The target was a CDGSH-type iron-binding zinc finger protein from an unclassified Gemmatimonadota bacterium, possibly a single domain of it.

Target sequence: MSKLTITIRNNGPLFIAADDVDKLQLTDHTGALIPLPTGKGISLCRCGASKRKPFCDTSHRTIGFDGTLAATSSTPSSTPSGAPAGTPSNAPAPSASPSSSGEGSSA

Starting minibinder, 83 residues: SPSYYYEAALNNMVSGGVLKLMPKSKRRKIRRHGMRYIRLRLGGMSSAASERKVLREVKKELPDEEDVVHFILNQLDALIEAN

Folding the sequences together gives this model.
């Protein structure tokens, strides 16, 4: 399967491993291709401070970039098994029972 | 030796610039990973395989520093490819 994996580094860039770089095309806002290296991974700036945009130059460390991802619910409603049983929910019911299970929306 | 040029570049990267704020012990570990990359490449391993092998060990030893080490490996690759 040829899924391309992009890994979000903690408080740092978007990382794509060397083997996956061949599967991607990077363009600027006009659609022009941005050259990618062969045989090595790339890290894309998400902090906004790189002097080599779009590529990471470690500036995220210098500025103390807070890259905390939005909370992803590992919800579960996770389980198809349905809710913890047992009660028709009154107001308090669904602390652990995420009802619209948007696994796709957190991906 | 053939590796002296790349070792000197690595030493400069870990002693100055962005990394100089790190504790010495961490910089020595990063240097060791960079040296391993140099040896793998000069021994004939491809860039992609060398990077993958080194970053796998970095993830175990220095999981919070993979981004910095990867930046260093890219700089080393550029020097090796230029020669």
């Amino acid at each position: 399967m040829s899924k391309l994996t992009i890994t979000i580094r903690n408080n740092g860039p978007l990382f794509i491993a060397a083997d996956d770089v061949d599967k991607l095309q990077l363009t600027d806002h006009t659609g022009a291709l941005i050259p990618l290296p062969t045989g090595k991974g790339i890290s894309l700036c998400r902090c906004g401070a790189s002097k080599r945009k779009p590529f990471c130059d470690t500036s995220h460390r210098t500025i103390g970039f807070d890259g905390t991802l939005a909370a992803t619910s590992s919800t579960p409603s996770s389980t198809p098994s349905g809710a913890p049983a047992g009660t028709p929910s009154n107001a308090p019911a669904p602390s652990a029972s995420p009802s619209s299970s948007g696994e796709g929306s957190s991906a | 030796s053939p590796s002296y040029y790349y070792e000197a570049a690595l030493n400069n990267m870990v002693s100055g610039g962005v990394l100089k704020l790190m504790p010495k012990s961490k910089r020595r570990k990063i240097r060791r990973h960079g040296m391993r990359y140099i040896r793998l490449r000069l021994g004939g391993m491809s860039s992609a395989a060398s990077e993958r092998k080194v970053l796998r060990e970095v993830k175990k030893e220095l999981p919070d520093e993979e981004d910095v080490v990867h930046f260093i490996l890219n700089q080393l690759d550029a020097l090796i490819e230029a020669n």

The site on the target combined strand residues (R9, P13, F15, I42, S43), loop residues (T38 to G41, R52, C56 to T58) and helical residues (A18, D19, H60 to T62). All structures and binding outcomes here were predicted by computation, and none was measured. Each step was made on the best design so far and compared with it.

Step 1 paired E65->D with D67->K, and the model suggested that affinity ended up far lower. Binder E65, in the loop before helix 4, and D67, within that helix, had both formed salt bridges with target R61. D67 had also rested against target P13 and H60 and hydrogen-bonded to the latter. The variant could not be placed reliably. A lysine facing an arginine was a plausible cause, although the shorter acid at 65 may have contributed. Neither substitution was kept.

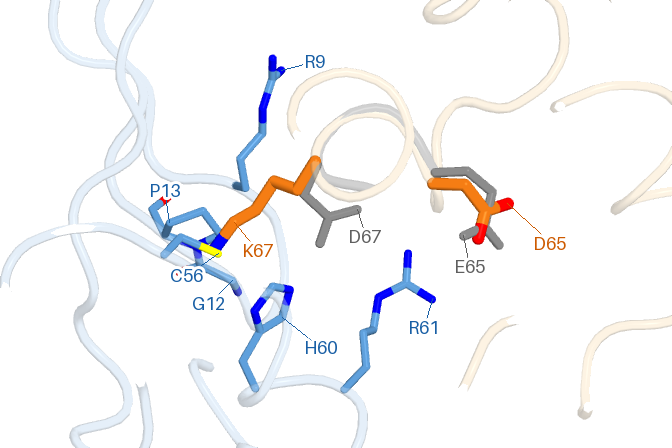
D67->K and E65->D overlaid on the earlier pose near target P13, H60 and R61, with old side chains gray, new ones orange and target residues blue. Only one of the repeated predictions is pictured each time, with dashes for its possible hydrogen bonds; the discussion ignores those that don't recur across predictions.

Step 2 made E66->D, under which predicted binding was worse. Binder E66 had lain against target R9 and formed a salt bridge with it, whereas the variant had no dependable pose. Aspartate retained the charge but was one methylene shorter, which suggested that reach mattered here. E66 stayed.

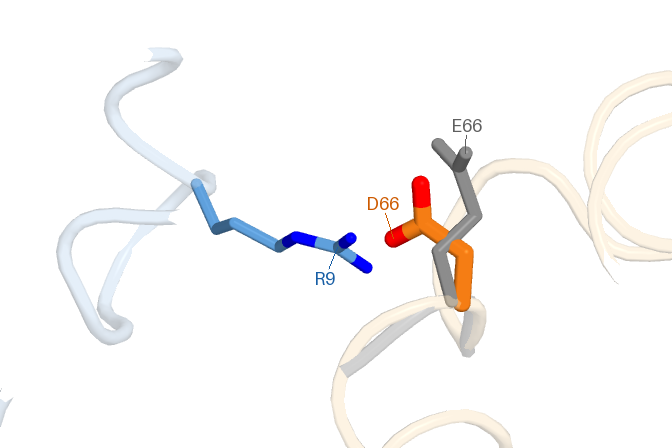
E66->D beside target R9.

In step 3, the binder with V68->E was expected to bind far less avidly. Binder V68 had made nonpolar contact with target R61. A glutamate might in principle have paired with that arginine, but no convincing complex emerged. Possibly the position needed a compact hydrophobic group, or another acid was poorly tolerated directly after the binder's acidic run from D64 to D67. The valine was retained.

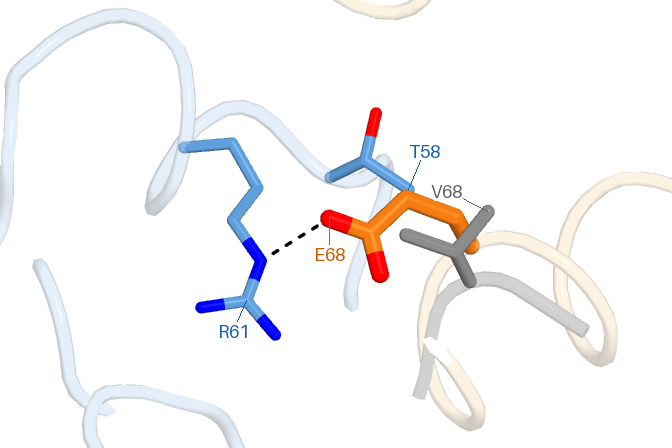
V68->E with target T58 and R61.

Step 4 combined D67->E and H70->I, which left modelled affinity far lower. Binder D67 had engaged target P13, H60 and R61. Binder H70 had nestled against target F15, G41 and I42, with hydrogen bonds to the G41 backbone and to S43. The new pose was uncertain, and the effect of lengthening the acid could not be separated from that of removing the imidazole. Both were discarded.

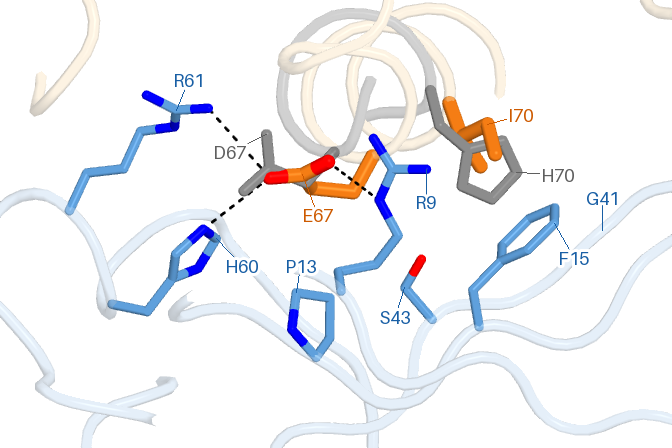
D67->E and H70->I among target P13, F15, G41, S43, H60 and R61.

Step 5 made H70->I alone, and computed binding was far worse, again without a reliable pose. This substitution was therefore damaging by itself, leaving the effect of D67->E unknown. Isoleucine could offer hydrophobic surface to target F15 and I42, but its side chain could not hydrogen-bond to G41 or S43. The spot appeared to need histidine's polar nitrogens, its flat ring, or both, and H70 remained.

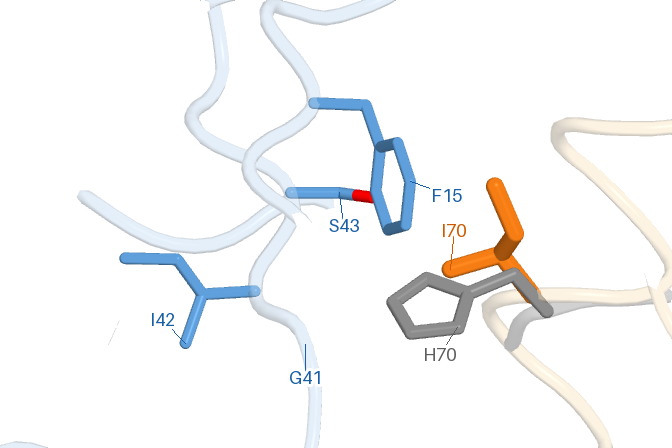
H70->I with target F15, G41, I42 and S43.

In step 6, the binder carrying E66->K was predicted to bind far less avidly. The substitution replaced the salt-bridge partner of target R9 with a like charge, and the model found no trustworthy placement. The loss exceeded that from aspartate, consistent with a position where shortening the acid was costly and reversing its charge more so. The lysine was dropped.

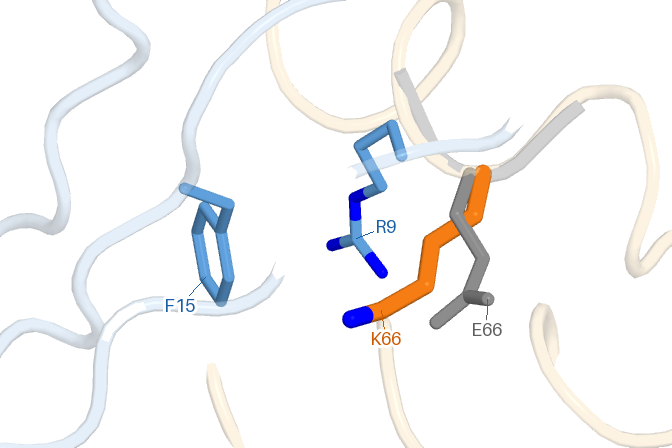
E66->K superimposed on the earlier pose, near target R9 and F15.

Step 7 introduced E61->D and H70->N, and the model put affinity far below its previous level. Binder E61, in helix 3, had made no lasting contact with the target, so suspicion fell mainly on position 70, though the pair was not separated. No pose could be assigned with confidence. Asparagine could form hydrogen bonds but lacked the ring that had met target F15 and I42, hinting that polarity alone was insufficient. The starting sequence remained the best design so far.

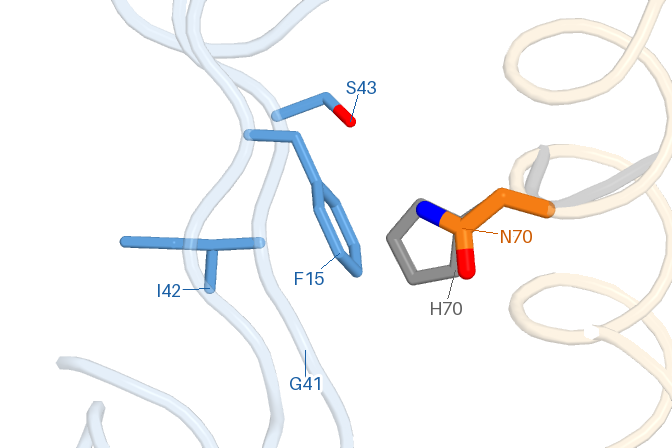
H70->N laid onto the earlier pose, with target F15, G41, I42 and S43.

Step 8 made S15->P and R36->K, under which predicted binding was better. Binder S15, in a loop, had had no persistent partner, while the proline grazed target D57, T58 and T62. Neighbouring binder V14 now settled against target T58, and the hydrogen bond from the binder's D64 backbone to target R61 was lost. Position 36, in helix 2, made no steady contact with either side chain. Proline may have stiffened the loop and positioned V14, but its contribution was not isolated. Both substitutions were carried forward.

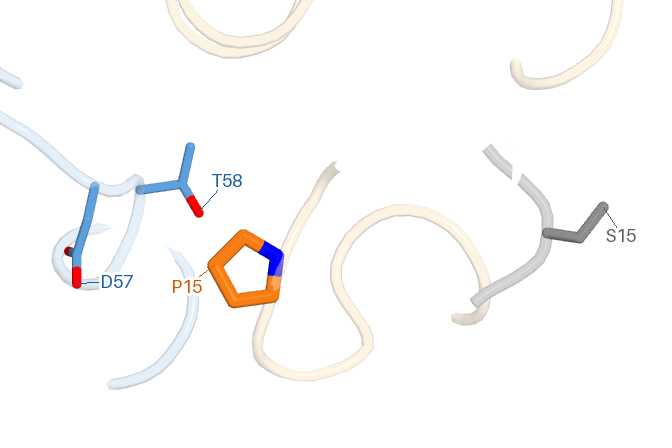
S15->P near target D57 and T58, with the old binder laid onto the new pose.

In step 9, the binder with A78->D was expected to bind more avidly than the best design so far. Binder A78, in helix 4, had not engaged the target consistently, whereas the aspartate formed a salt bridge with target K40. That lysine had been paired with binder D77 from the start, and its flexible, charged side chain apparently had room for another acidic partner. D78 was kept.

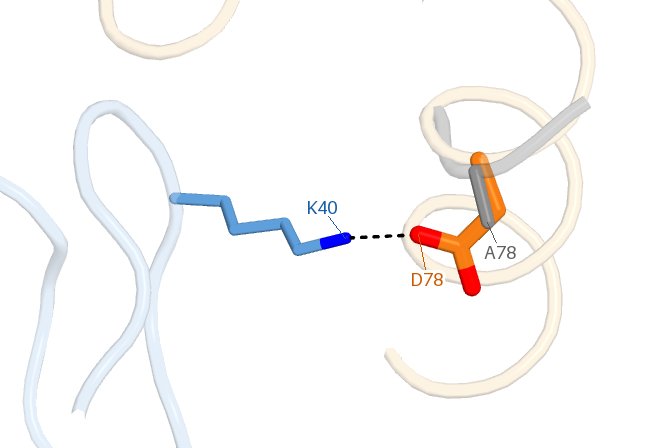
A78->D beside target K40.

Step 10 brought P23->S and E81->K, and the model suggested that they raised affinity. Binder loop position 23 had no stable target contact before or after. Binder E81 had none either, but K81 hydrogen-bonded to the backbone of target T38. Lysine can donate a hydrogen bond to a backbone carbonyl, which a charged glutamate cannot. This was the likelier source of the gain, although an indirect effect of S23 remained possible. Both were adopted.

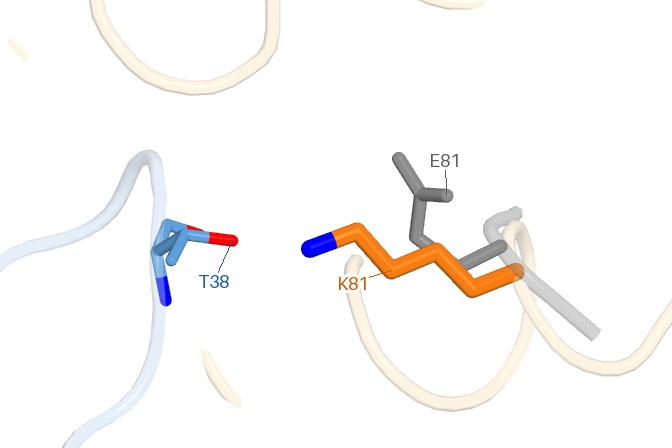
E81->K beside target T38.

Step 11 made N11->S and R56->K, and computed binding was essentially unaffected. Neither binder position, in helices 1 and 3 respectively, held a steady contact with the target in either version. That fitted the neutral result, and the substitutions were not taken forward.

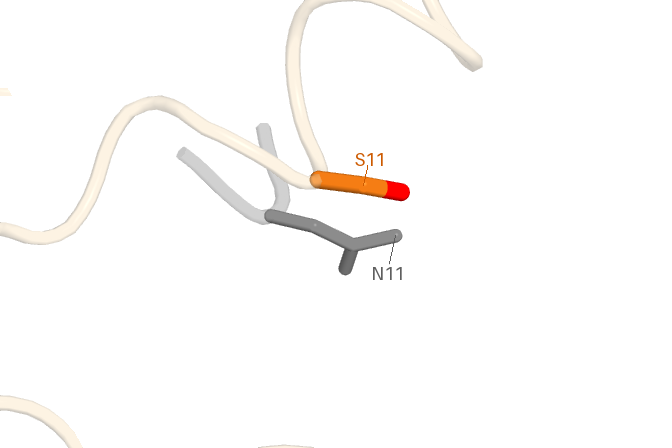
N11->S, with no target residue close enough to be drawn.

In step 12, the binder with F71->L and D78->E was predicted to bind far less avidly. Binder F71, in helix 4, had lain against target D57 and T58, and leucine touched both of these as well as C56. Binder E78 preserved the salt bridge to target K40, but V68 lost its contact with target R61. These modest differences did not readily explain so large a drop. The broad aromatic face or the shorter acid may have given a better fit, and both were retained.

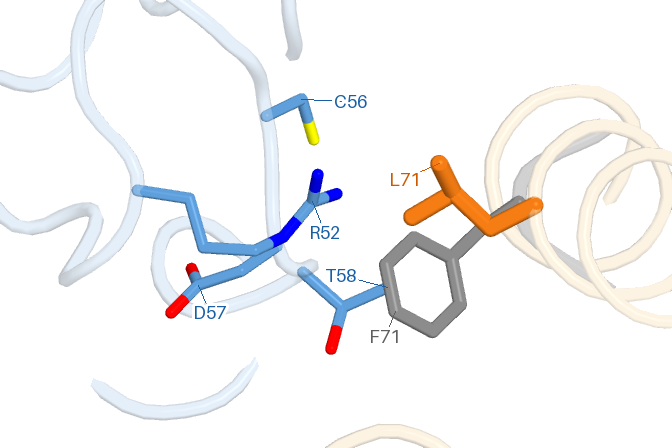
F71->L with target R52, C56, D57 and T58.

Step 13 combined E65->P and D77->M, leaving modelled affinity far lower than before. Binder E65 had been paired with target R61, and D77 had both leaned on target K40 and formed a salt bridge with it. The variant yielded no reliable complex. It lacked an acid at each of these basic residues, and proline may also have distorted the loop leading into helix 4. Either change could have been responsible, and neither was kept.

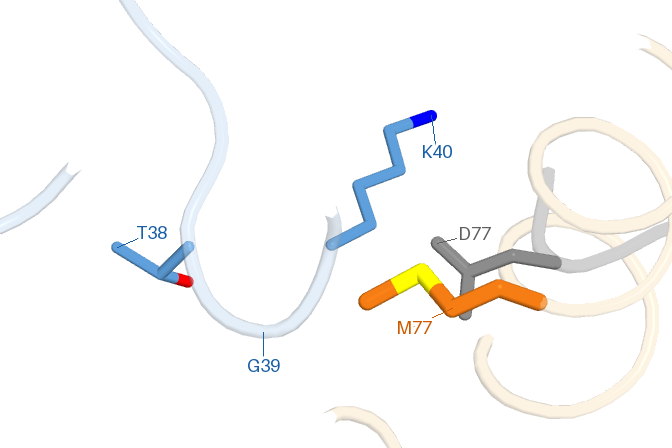
D77->M near target T38, G39 and K40.

Step 14 made D77->A and K81->R, under which predicted binding was worse. Binder A77 only brushed target K40, without the former salt bridge. Binder R81 made glancing contact with target T38 in place of the lysine's hydrogen bond to its backbone. The end of helix 4 thus seemed to have loosened its hold on this target loop, though the share due to each substitution was unknown. D77 and K81 stayed.

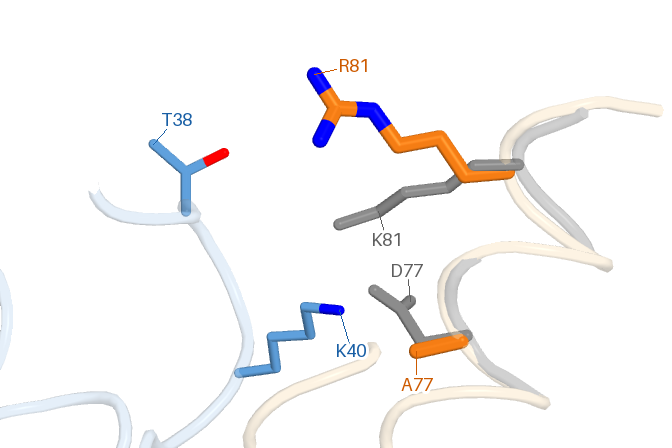
D77->A and K81->R with target T38 and K40, the old binder overlaid on the new pose.

In step 15, the binder with L55->F and E65->A was expected to bind far less avidly. In the best design so far, L55 of helix 3 sat against target F15. The bulkier phenylalanine lost that contact and merely skimmed target R9, perhaps because it did not fit the same space. Binder A65 scarcely reached target R61 and could form no salt bridge. Both losses were plausible causes, and the pair was discarded.

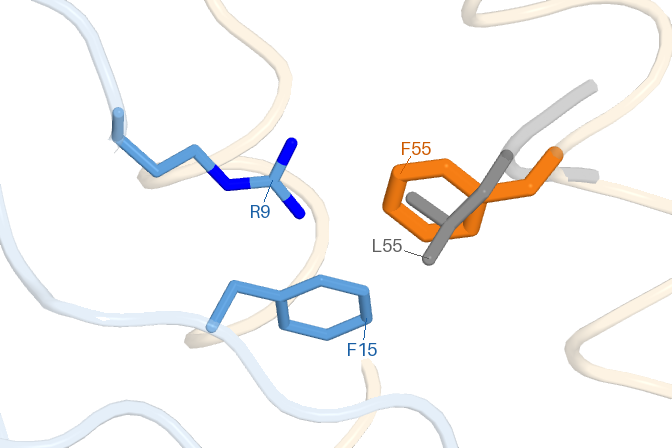
L55->F with target R9 and F15.

Step 16 introduced N74->V and D78->Y, and the model indicated far lower affinity. Binder N74, in helix 4, had lain against target K40 and made hydrogen bonds with K40 and the G41 backbone, whereas valine kept only the packing. Tyrosine at 78 gave up the salt bridge to target K40 without finding another steady partner, and the binder shifted on the target. This loop seemed to favor polar partners over hydrophobic bulk. Neither substitution was retained.

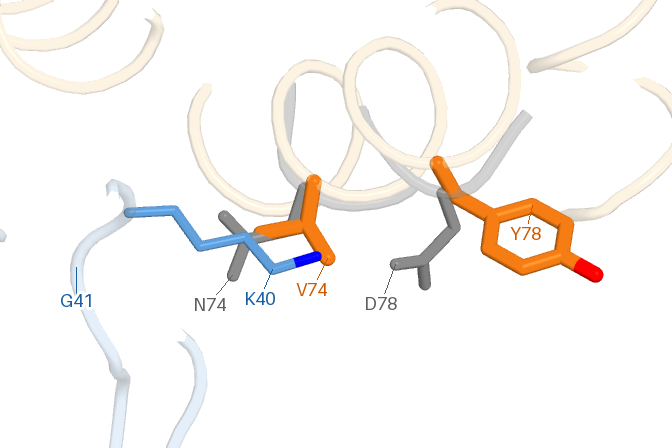
N74->V and D78->Y near target K40 and G41.

Step 17 made R32->K, and computed binding was about the same. This binder position in helix 2 kept its positive charge and had no lasting target contact with either residue, which probably explained the indifference. R32 was left in place.

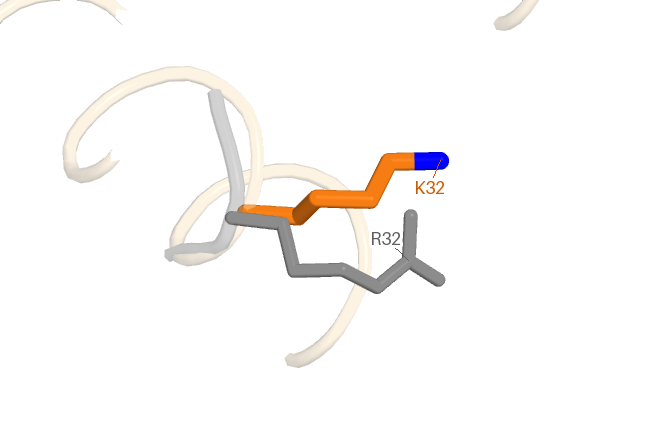
R32->K, with no target residue near enough to appear.

The best design overall came from step 10 and carried S15->P, P23->S, R36->K, A78->D and E81->K. It was predicted to bind far better than the starting design, and its interface was modelled with confidence.

Final sequence: SPSYYYEAALNNMVPGGVLKLMSKSKRRKIRRHGMKYIRLRLGGMSSAASERKVLREVKKELPDEEDVVHFILNQLDDLIKAN

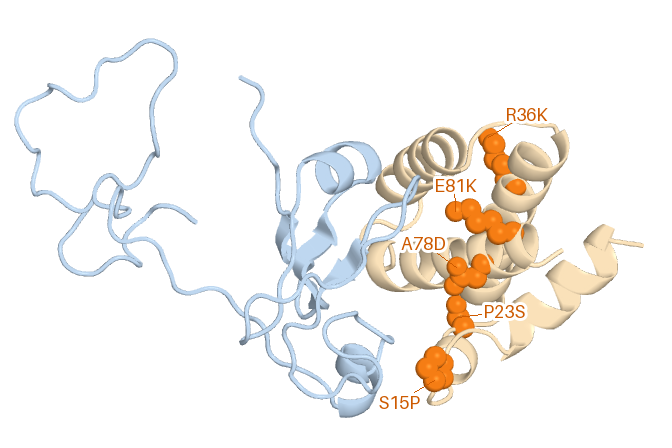
The whole final complex, with the target pale blue, the binder pale orange and the side chains that differ from the start as orange spheres.

The predictions favored a binder whose helix 4 and preceding loop presented acids to the target's basic residues. The clearest evidence was for glutamate at 66 facing target R9 and aspartate at 78 facing target K40, since both positions were changed singly. Binder E65 and D67 at target R61, and D77 at target K40, fitted the same pattern but were altered only alongside other residues. Between these charged patches, the model preferred histidine at 70, which joined packing against target F15 and I42 with hydrogen bonds to G41 and S43.

The favored design also placed nonpolar V68 against target R61, F71 against target D57 and T58, and L55 against target F15. Binder N74 and K81 supplied hydrogen bonds to the target's T38 to G41 loop, and P15 lay near target T58. Of these binder positions, only 68 was tested alone. Binder V18, S47, A48, E51, R52 and D64 also contacted the target in the final model but were never varied.

The predictions argued against shortening or reversing the acid at 66, placing an acid at 68, or replacing H70 with an aliphatic residue. Less directly, they argued against stripping polar partners from target K40 and R61. Conservative substitutions were tolerated away from the interface, but within it the loss of a single methylene was enough to lower predicted affinity.